A lysine projects from the middle of a β-sheet on the target, a lipocalin-like protein from Prolixibacteraceae, offering a partner both a charged tip and a long aliphatic stem. Two helices of an 89-residue minibinder lie across that sheet. The structures here are models, and every statement about binding is a prediction drawn from the computed interface, with nothing measured.

Target sequence: MSDTIDITGRWLFSEDFGYGTDSGYVDLEQKGSRLSGTLQFAEQIEGEETFIVRQEIYGTVTGRIVSMKSKSCEILFNNQDITYELDSWKGKITDEGKITGNSIDDEGTTGRFVMERVNVQTSRSSDDISFGIN

Starting binder sequence: MSEEKEELEKEIIALKNFLEQAEEMKEDNEEDYEEFEEELEKLEDMSEEEKEQLKRDYKEIFEDFMDKIERQKKIRRKLLERLEEELEQ

A model of the two together, with the target as the first chain:
Amino acid sequence: MSDTIDITGRWLFSEDFGYGTDSGYVDLEQKGSRLSGTLQFAEQIEGEETFIVRQEIYGTVTGRIVSMKSKSCEILFNNQDITYELDSWKGKITDEGKITGNSIDDEGTTGRFVMERVNVQTSRSSDDISFGIN
Amino acid sequence: MSEEKEELEKEIIALKNFLEQAEEMKEDNEEDYEEFEEELEKLEDMSEEEKEQLKRDYKEIFEDFMDKIERQKKIRRKLLERLEEELEQ
Repeated sequence: MSDTIDITGRWLFSEDFGYGTDSGYVDLEQKGSRLSGTLQFAEQIEGEETFIVRQEIYGTVTGRIVSMKSKSCEILFNNQDITYELDSWKGKITDEGKITGNSIDDEGTTGRFVMERVNVQTSRSSDDISFGIN
Repeated sequence: MSEEKEELEKEIIALKNFLEQAEEMKEDNEEDYEEFEEELEKLEDMSEEEKEQLKRDYKEIFEDFMDKIERQKKIRRKLLERLEEELEQ
């Protein structure tokens, strides 16, 4: 009996770190307990222009425990001189099938993140990503 | 003058709250590390080499997370000390 849950696929990603938020998606590939993937989100900081970050990530999933770390990042719609700190995330797979937890960057900014599976149908694609708003 | 003292006292309370929350995050991470080790021992179809690599990967992420927390605790502890000294003046 395997205790490893398969989280391969596309997940909607949201994160709240107080003075700003991230919204986007993460594509995960799982091989055993090892994760790799690409996280892409729009970041909204109070009083600042929105920008897009794409990060290569790696991590582990063991039981319900999910840990991820960015190993590189790229700013896609950049005005000059934006640098982005590499992030770490730790979370757990919930009974509802979400992944929730905390994040922290190199400057110590902490946040709460939530990942939800994309409800994939034959017509859905990455260009249909909705940044959900209440 | 009492407005400045009140703002200082509020800032001190916020720093103390952060330090307490940071400690809770550390404890949560340590508990997750123990759970990780327990779950790892249950994996029957993984070679010892694969287990060692998974331990290394997890530990790297865990230590990075903890180092960031400790760095922020250190910074805020120093600020708290300075603000408390200022309040006593």

The lysine is the target's Lys90, which, with neighbouring Lys92, forms salt bridges to Asp32 on the binder's first helix. From the second helix, Ile61 and Phe65 rest on the sheet, while Lys68, Arg71 and Gln72 reach the target's turn around Asp106. Each variant is built on, and compared with, the best design so far, which I call the working design. Mutated residues always belong to the binder.

The first variant puts tryptophan in place of Lys68 and lysine in place of Ile69, and predicted affinity falls sharply. Lys68 had hydrogen-bonded to the target's Ser88 and Leu86 backbone and paired with Asp106, while Ile69 grazed Ile104. An indole may be too bulky for that polar spot, but the variant has no reliable pose, and either mutation could be responsible.

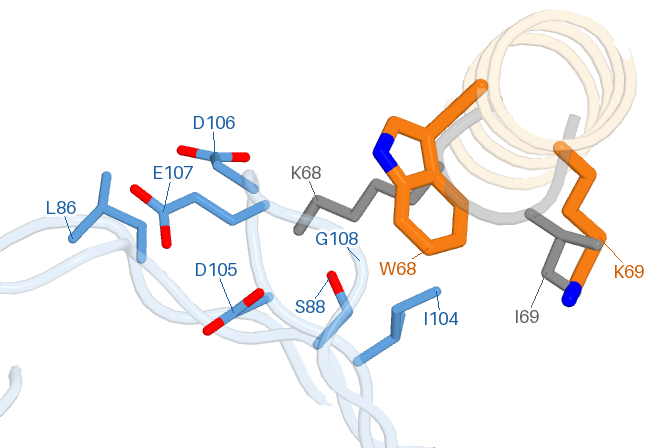
Tryptophan in place of Lys68 and lysine in place of Ile69, overlaid on the earlier pose near the target's Ser88, Ile104 and Asp106, with old side chains gray, new ones orange and target residues blue. Here and below, any dashes link polar atoms that lie close in one sampled model; the description keeps to bonds found in a majority of the models.

With asparagine in place of Lys42 and phenylalanine in place of Leu54, predicted affinity falls. Lys42 had no stable contact, whereas Leu54 sat against the target's Ser33 and Thr60. The ring may fit poorly there, though the model cannot place this variant with confidence.

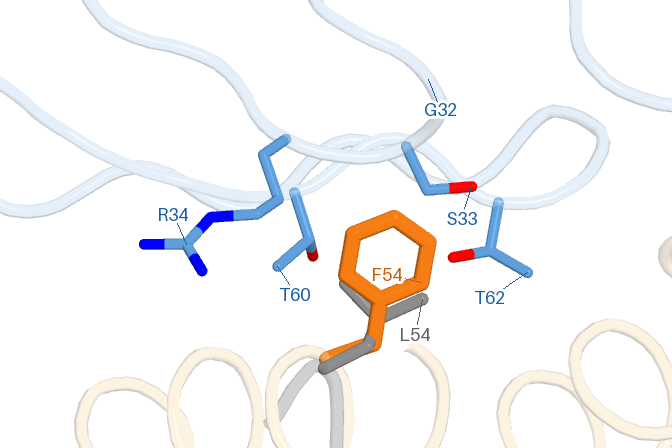
Phenylalanine in place of Leu54, overlaid on the earlier pose by the target's Ser33, Thr60 and Thr62.

Serine in place of Asp32, together with alanine in place of Asp64, lowers predicted affinity. Asp32 had bridged the target's Lys90 and Lys92, and Asp64 had touched Lys69 and hydrogen-bonded to Ser88. The smaller side chains plausibly give up these contacts with little in return, but the pose is again uncertain.

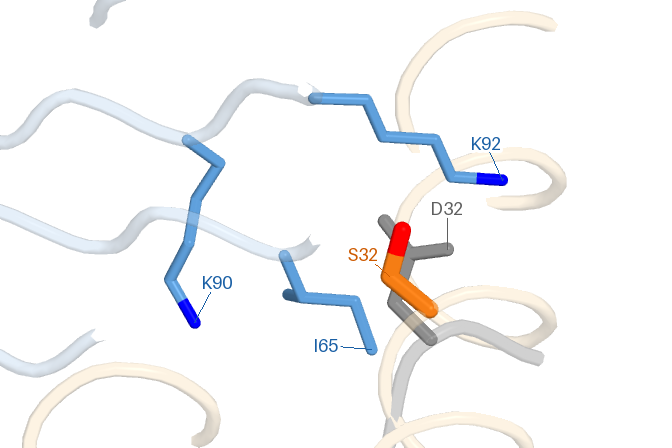
Serine in place of Asp32, with the target's Ile65, Lys90 and Lys92.

Next come lysine in place of Asp32 and, again, phenylalanine in place of Leu54. Predicted affinity falls steeply, and no trustworthy pose emerges. A positive charge facing the target's Lys90 and Lys92 should be repelled, although the phenylalanine, present now in two losing variants, may share the blame.

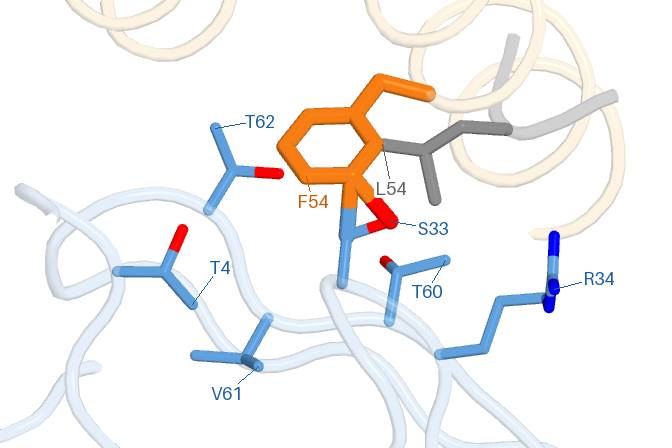
Phenylalanine in place of Leu54, among the target's Ser33, Arg34, Thr60 and Thr62.

Tyrosine in place of Phe18 raises predicted affinity. The phenylalanine made no lasting contact, but the added hydroxyl hydrogen-bonds to the backbone of the target's Gly108. Glycine leaves its main chain accessible, and this bond is the likely source of the gain. Tyr18 enters the working design.

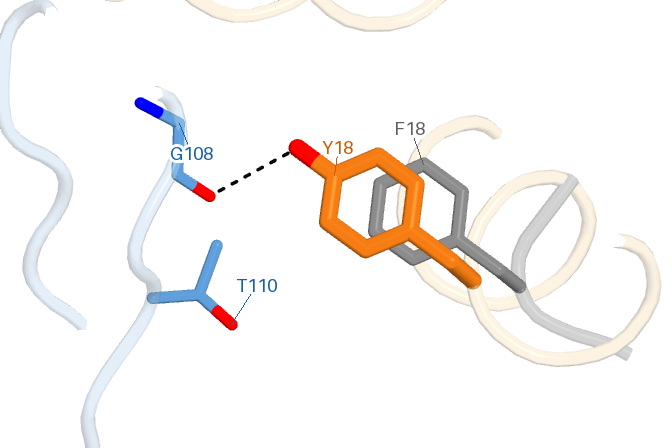
Tyrosine in place of Phe18, beside the target's Gly108 and Thr110.

Glutamate in place of Asp57 leaves predicted affinity about level. The salt bridge to the target's Arg34 survives, and the longer side chain adds some packing against it, with small gains and losses elsewhere. Either acid seems to serve, and Asp57 stays.

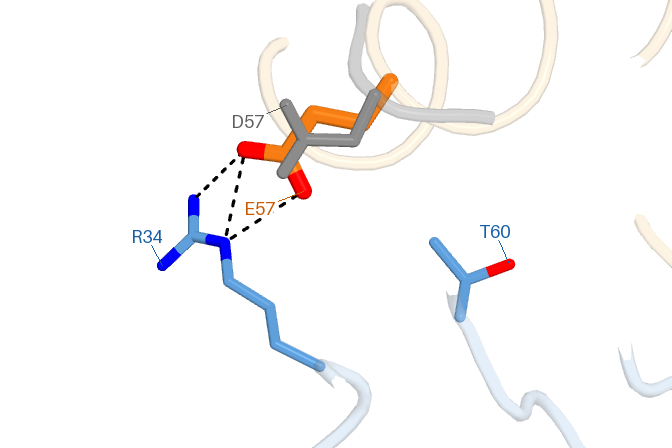
Glutamate in place of Asp57, with the target's Arg34 and Thr60.

When threonine goes in place of Gln21 and methionine in place of the binder's Tyr58, predicted affinity falls. Threonine loses the glutamine's faint touch on the target's Thr110. Methionine keeps the tyrosine's contact with Ser67 but not with Ile65, and the binder's Phe65 loses Ser103. Thinner packing is a reasonable explanation, though neither mutation is tested alone.

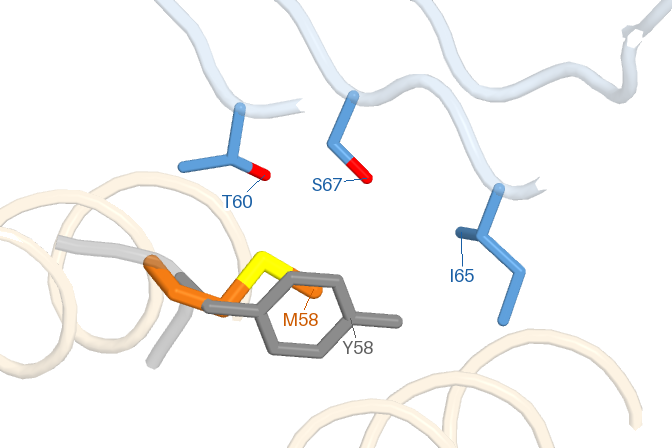
Methionine in place of the binder's Tyr58, near the target's Thr60, Ile65 and Ser67.

Isoleucine in place of Met25, glutamate in place of Asp45 and histidine in place of the binder's Tyr58 together leave predicted affinity essentially unchanged. Isoleucine covers the target's Asn102 and Thr110 as methionine did, and glutamate just brushes Met1. Histidine trades packing on Ile65 and Ser67 for a hydrogen bond to Thr60, perhaps an even exchange. The variant is set aside.

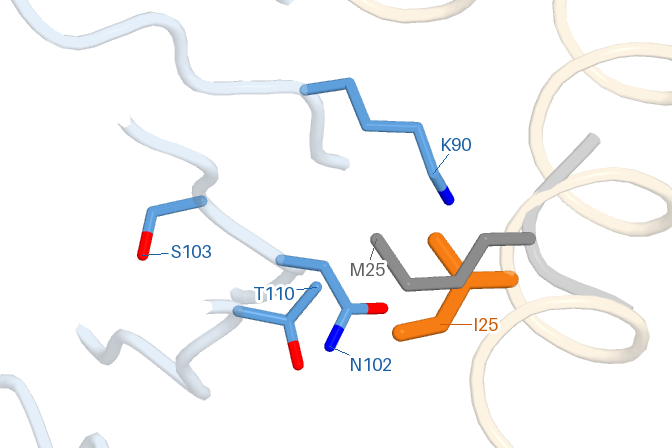
Isoleucine in place of Met25, by the target's Asn102 and Thr110.

Glutamine in place of Ile61 makes no real difference to predicted affinity. Isoleucine packed broadly, on the target's Tyr58, Gly59 and Ser67 through Lys69. The amide instead hydrogen-bonds to Ser88 and the Met68 backbone, lying against Lys69 and Lys90. Meanwhile the binder's Tyr18 loses its hydrogen bond and Asp32 its bridge to the target's Lys90, so the changes may cancel. Ile61 remains.

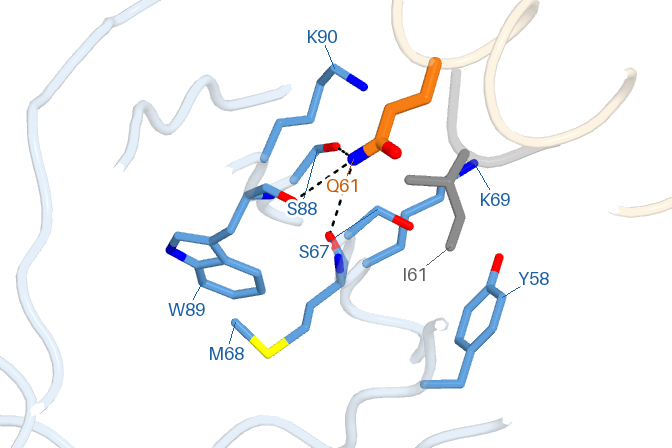
Glutamine in place of Ile61, with the target's Met68, Lys69, Ser88 and Lys90.

With glutamate in place of Asp45 and asparagine in place of Lys68, predicted affinity rises. Neither acid at position 45 holds a steady contact here. Asparagine gives up the salt bridge to the target's Asp106 and the bonds to Leu86 and Ser88, but keeps Ile104 and hydrogen-bonds to the Asp105 backbone. It also removes a positive charge from beside the target's Lys69, which may help, although the pair is not separated. Both mutations are carried forward.

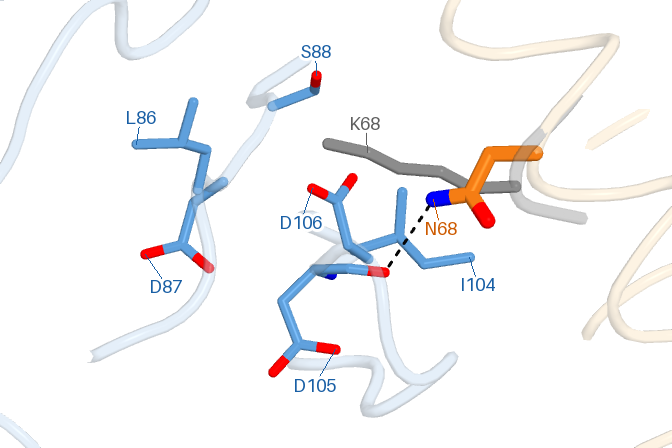
Asparagine in place of Lys68, near the target's Ile104, Asp105 and Asp106.

Asparagine in place of Arg71 brings a large fall in predicted affinity. By now the arginine only skims the target's Asp106, and asparagine makes no stable contact, so the contacts hardly explain a loss this size. Longer-range attraction to the acidic turn, or asparagine's weaker helix propensity, might contribute.

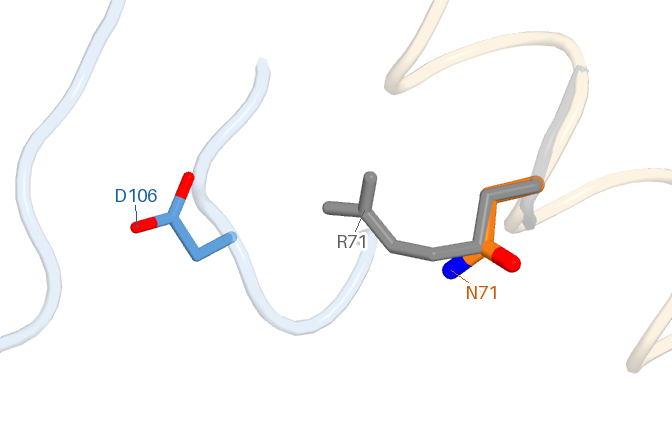
Asparagine in place of Arg71, with the target's Asp106.

The next variant carries tryptophan in place of both Glu60 and Asp64, and predicted affinity falls a long way. Glu60 had lightly touched the target's Tyr58, and Asp64 had rested on Lys69. Two indoles may crowd the sheet, and both acids vanish from near that lysine, but without a dependable pose this is conjecture.

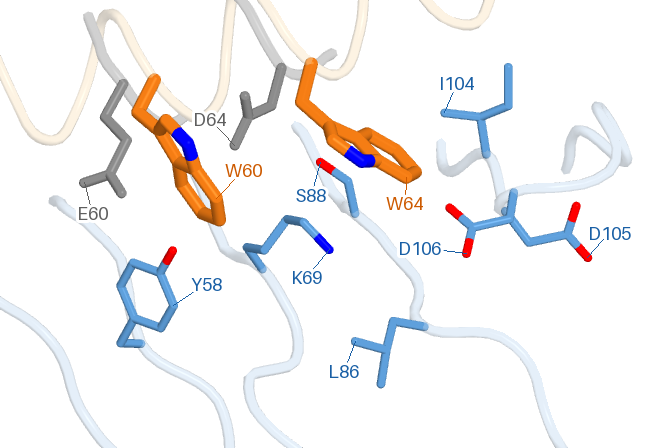
Tryptophan in place of Glu60 and Asp64, near the target's Tyr58, Lys69 and Ser88.

Predicted affinity falls with serine in place of Glu39. Glutamate lay along the target's Thr62 and Gly63, whereas serine reaches only Thr62. New salt bridges elsewhere, to the target's Arg64 and Lys69, do not compensate, suggesting that side-chain length is useful at this edge.

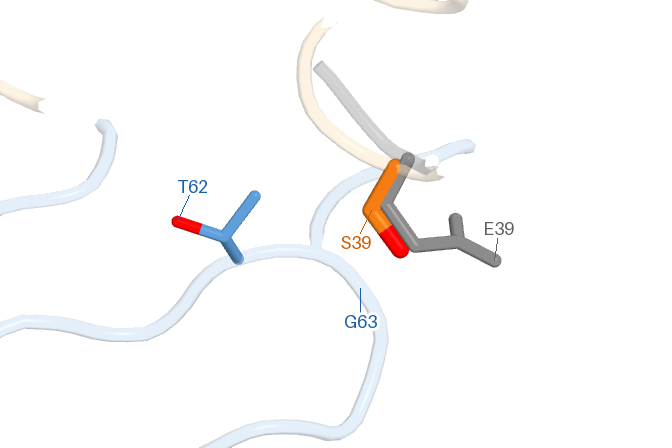
Serine in place of Glu39, by the target's Thr62 and Gly63.

Isoleucine in place of Met25, leucine in place of Asp32 and methionine in place of Lys59 send predicted affinity up sharply. Ile25 keeps the same partners, and position 59 stays out of contact. Asp32, by now bridging only the target's Lys92, gives way to a leucine lying across Lys90, Gly91 and Lys92, where it can presumably bury the lysine stems. The binder's Asp28 also gains a salt bridge to the target's Arg112, and Asn29 a hydrogen bond to Asn102, while the second helix sheds some packing. Leucine makes the most visible change, but the credit belongs to the set, and all three join the working design.

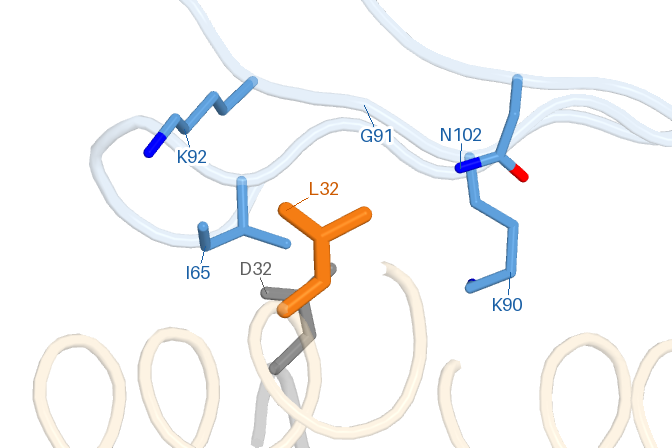
Leucine in place of Asp32, over the target's Lys90, Gly91 and Lys92.

Tyrosine in place of Phe62, with glycine in place of Gln72, holds predicted affinity roughly steady. Either ring packs on the target's Lys90. Glycine loses the glutamine's hydrogen bond to the Asp106 backbone and scarcely meets Glu107 and Gly108, but added packing by the binder's Ile61 and Phe65 may offset that. Neither mutation is kept.

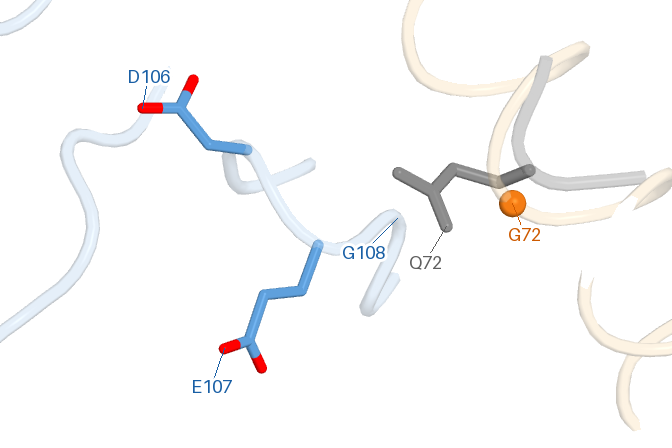
Glycine in place of Gln72, beside the target's Asp106, Glu107 and Gly108.

Histidine in place of Phe36, glutamate in place of Asp57 and glycine in place of Gln72 also leave predicted affinity about where it was. Histidine preserves the packing on the target's Thr62 and Ile65 and adds a hydrogen bond to Thr62. Glutamate retains the Arg34 bridge, and glycine again loosens contact with the turn. The binder's Asp28 and Asn29 lose their recent bonds as Ile61 and Phe65 gain packing, apparently another even trade, and the working design stands.

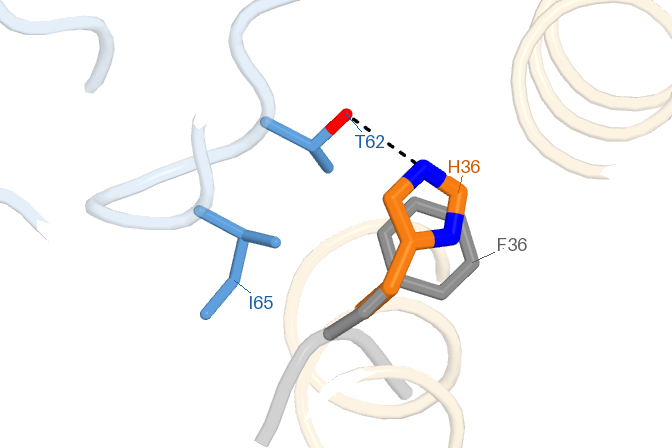
Histidine in place of Phe36, with the target's Thr62 and Ile65.

The best design overall therefore carries Tyr18, Ile25, Leu32, Glu45, Met59 and Asn68. Its predicted affinity is far above that of the start, and its interface is modelled with confidence.

Final binder sequence: MSEEKEELEKEIIALKNYLEQAEEIKEDNEELYEEFEEELEKLEEMSEEEKEQLKRDYMEIFEDFMDNIERQKKIRRKLLERLEEELEQ

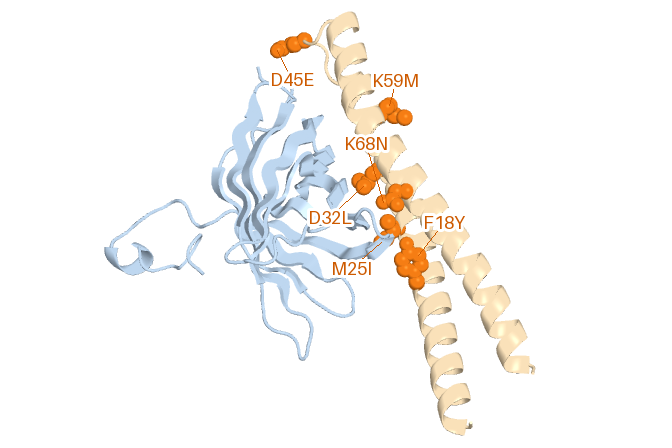
The final complex, with the target pale blue, the binder pale orange and side chains that differ from the start as orange spheres.

For this target, the predictions favor a nonpolar cover over the sheet with polar contacts around it. The target's Lys90 is surrounded by the binder's Asn29, Leu32, Tyr58, Phe62 and Phe65, the last also reaching the target's Ile104. Position 32 does best with leucine, in the combination tested, and position 25 accepts isoleucine or methionine. Rings suit positions 36 and 58, with histidine tolerated in combination, and position 61 takes isoleucine or glutamine.

Around the rim, binder acids at 28, 35, 57 and 64 meet the target's Arg112, Lys92, Arg34 and Lys69, respectively. Tyrosine at 18 and asparagine at 68 bond to exposed target backbone at Gly108 and Asp105, while the binder's Gln72 appears more dispensable. The predictions favor keeping Arg71 and the reach of Glu39, each of which is costly to shorten. On the weaker evidence of paired mutations, they argue against lysine or serine at 32, phenylalanine at 54, methionine at 58, and tryptophan at 60, 64 or 68.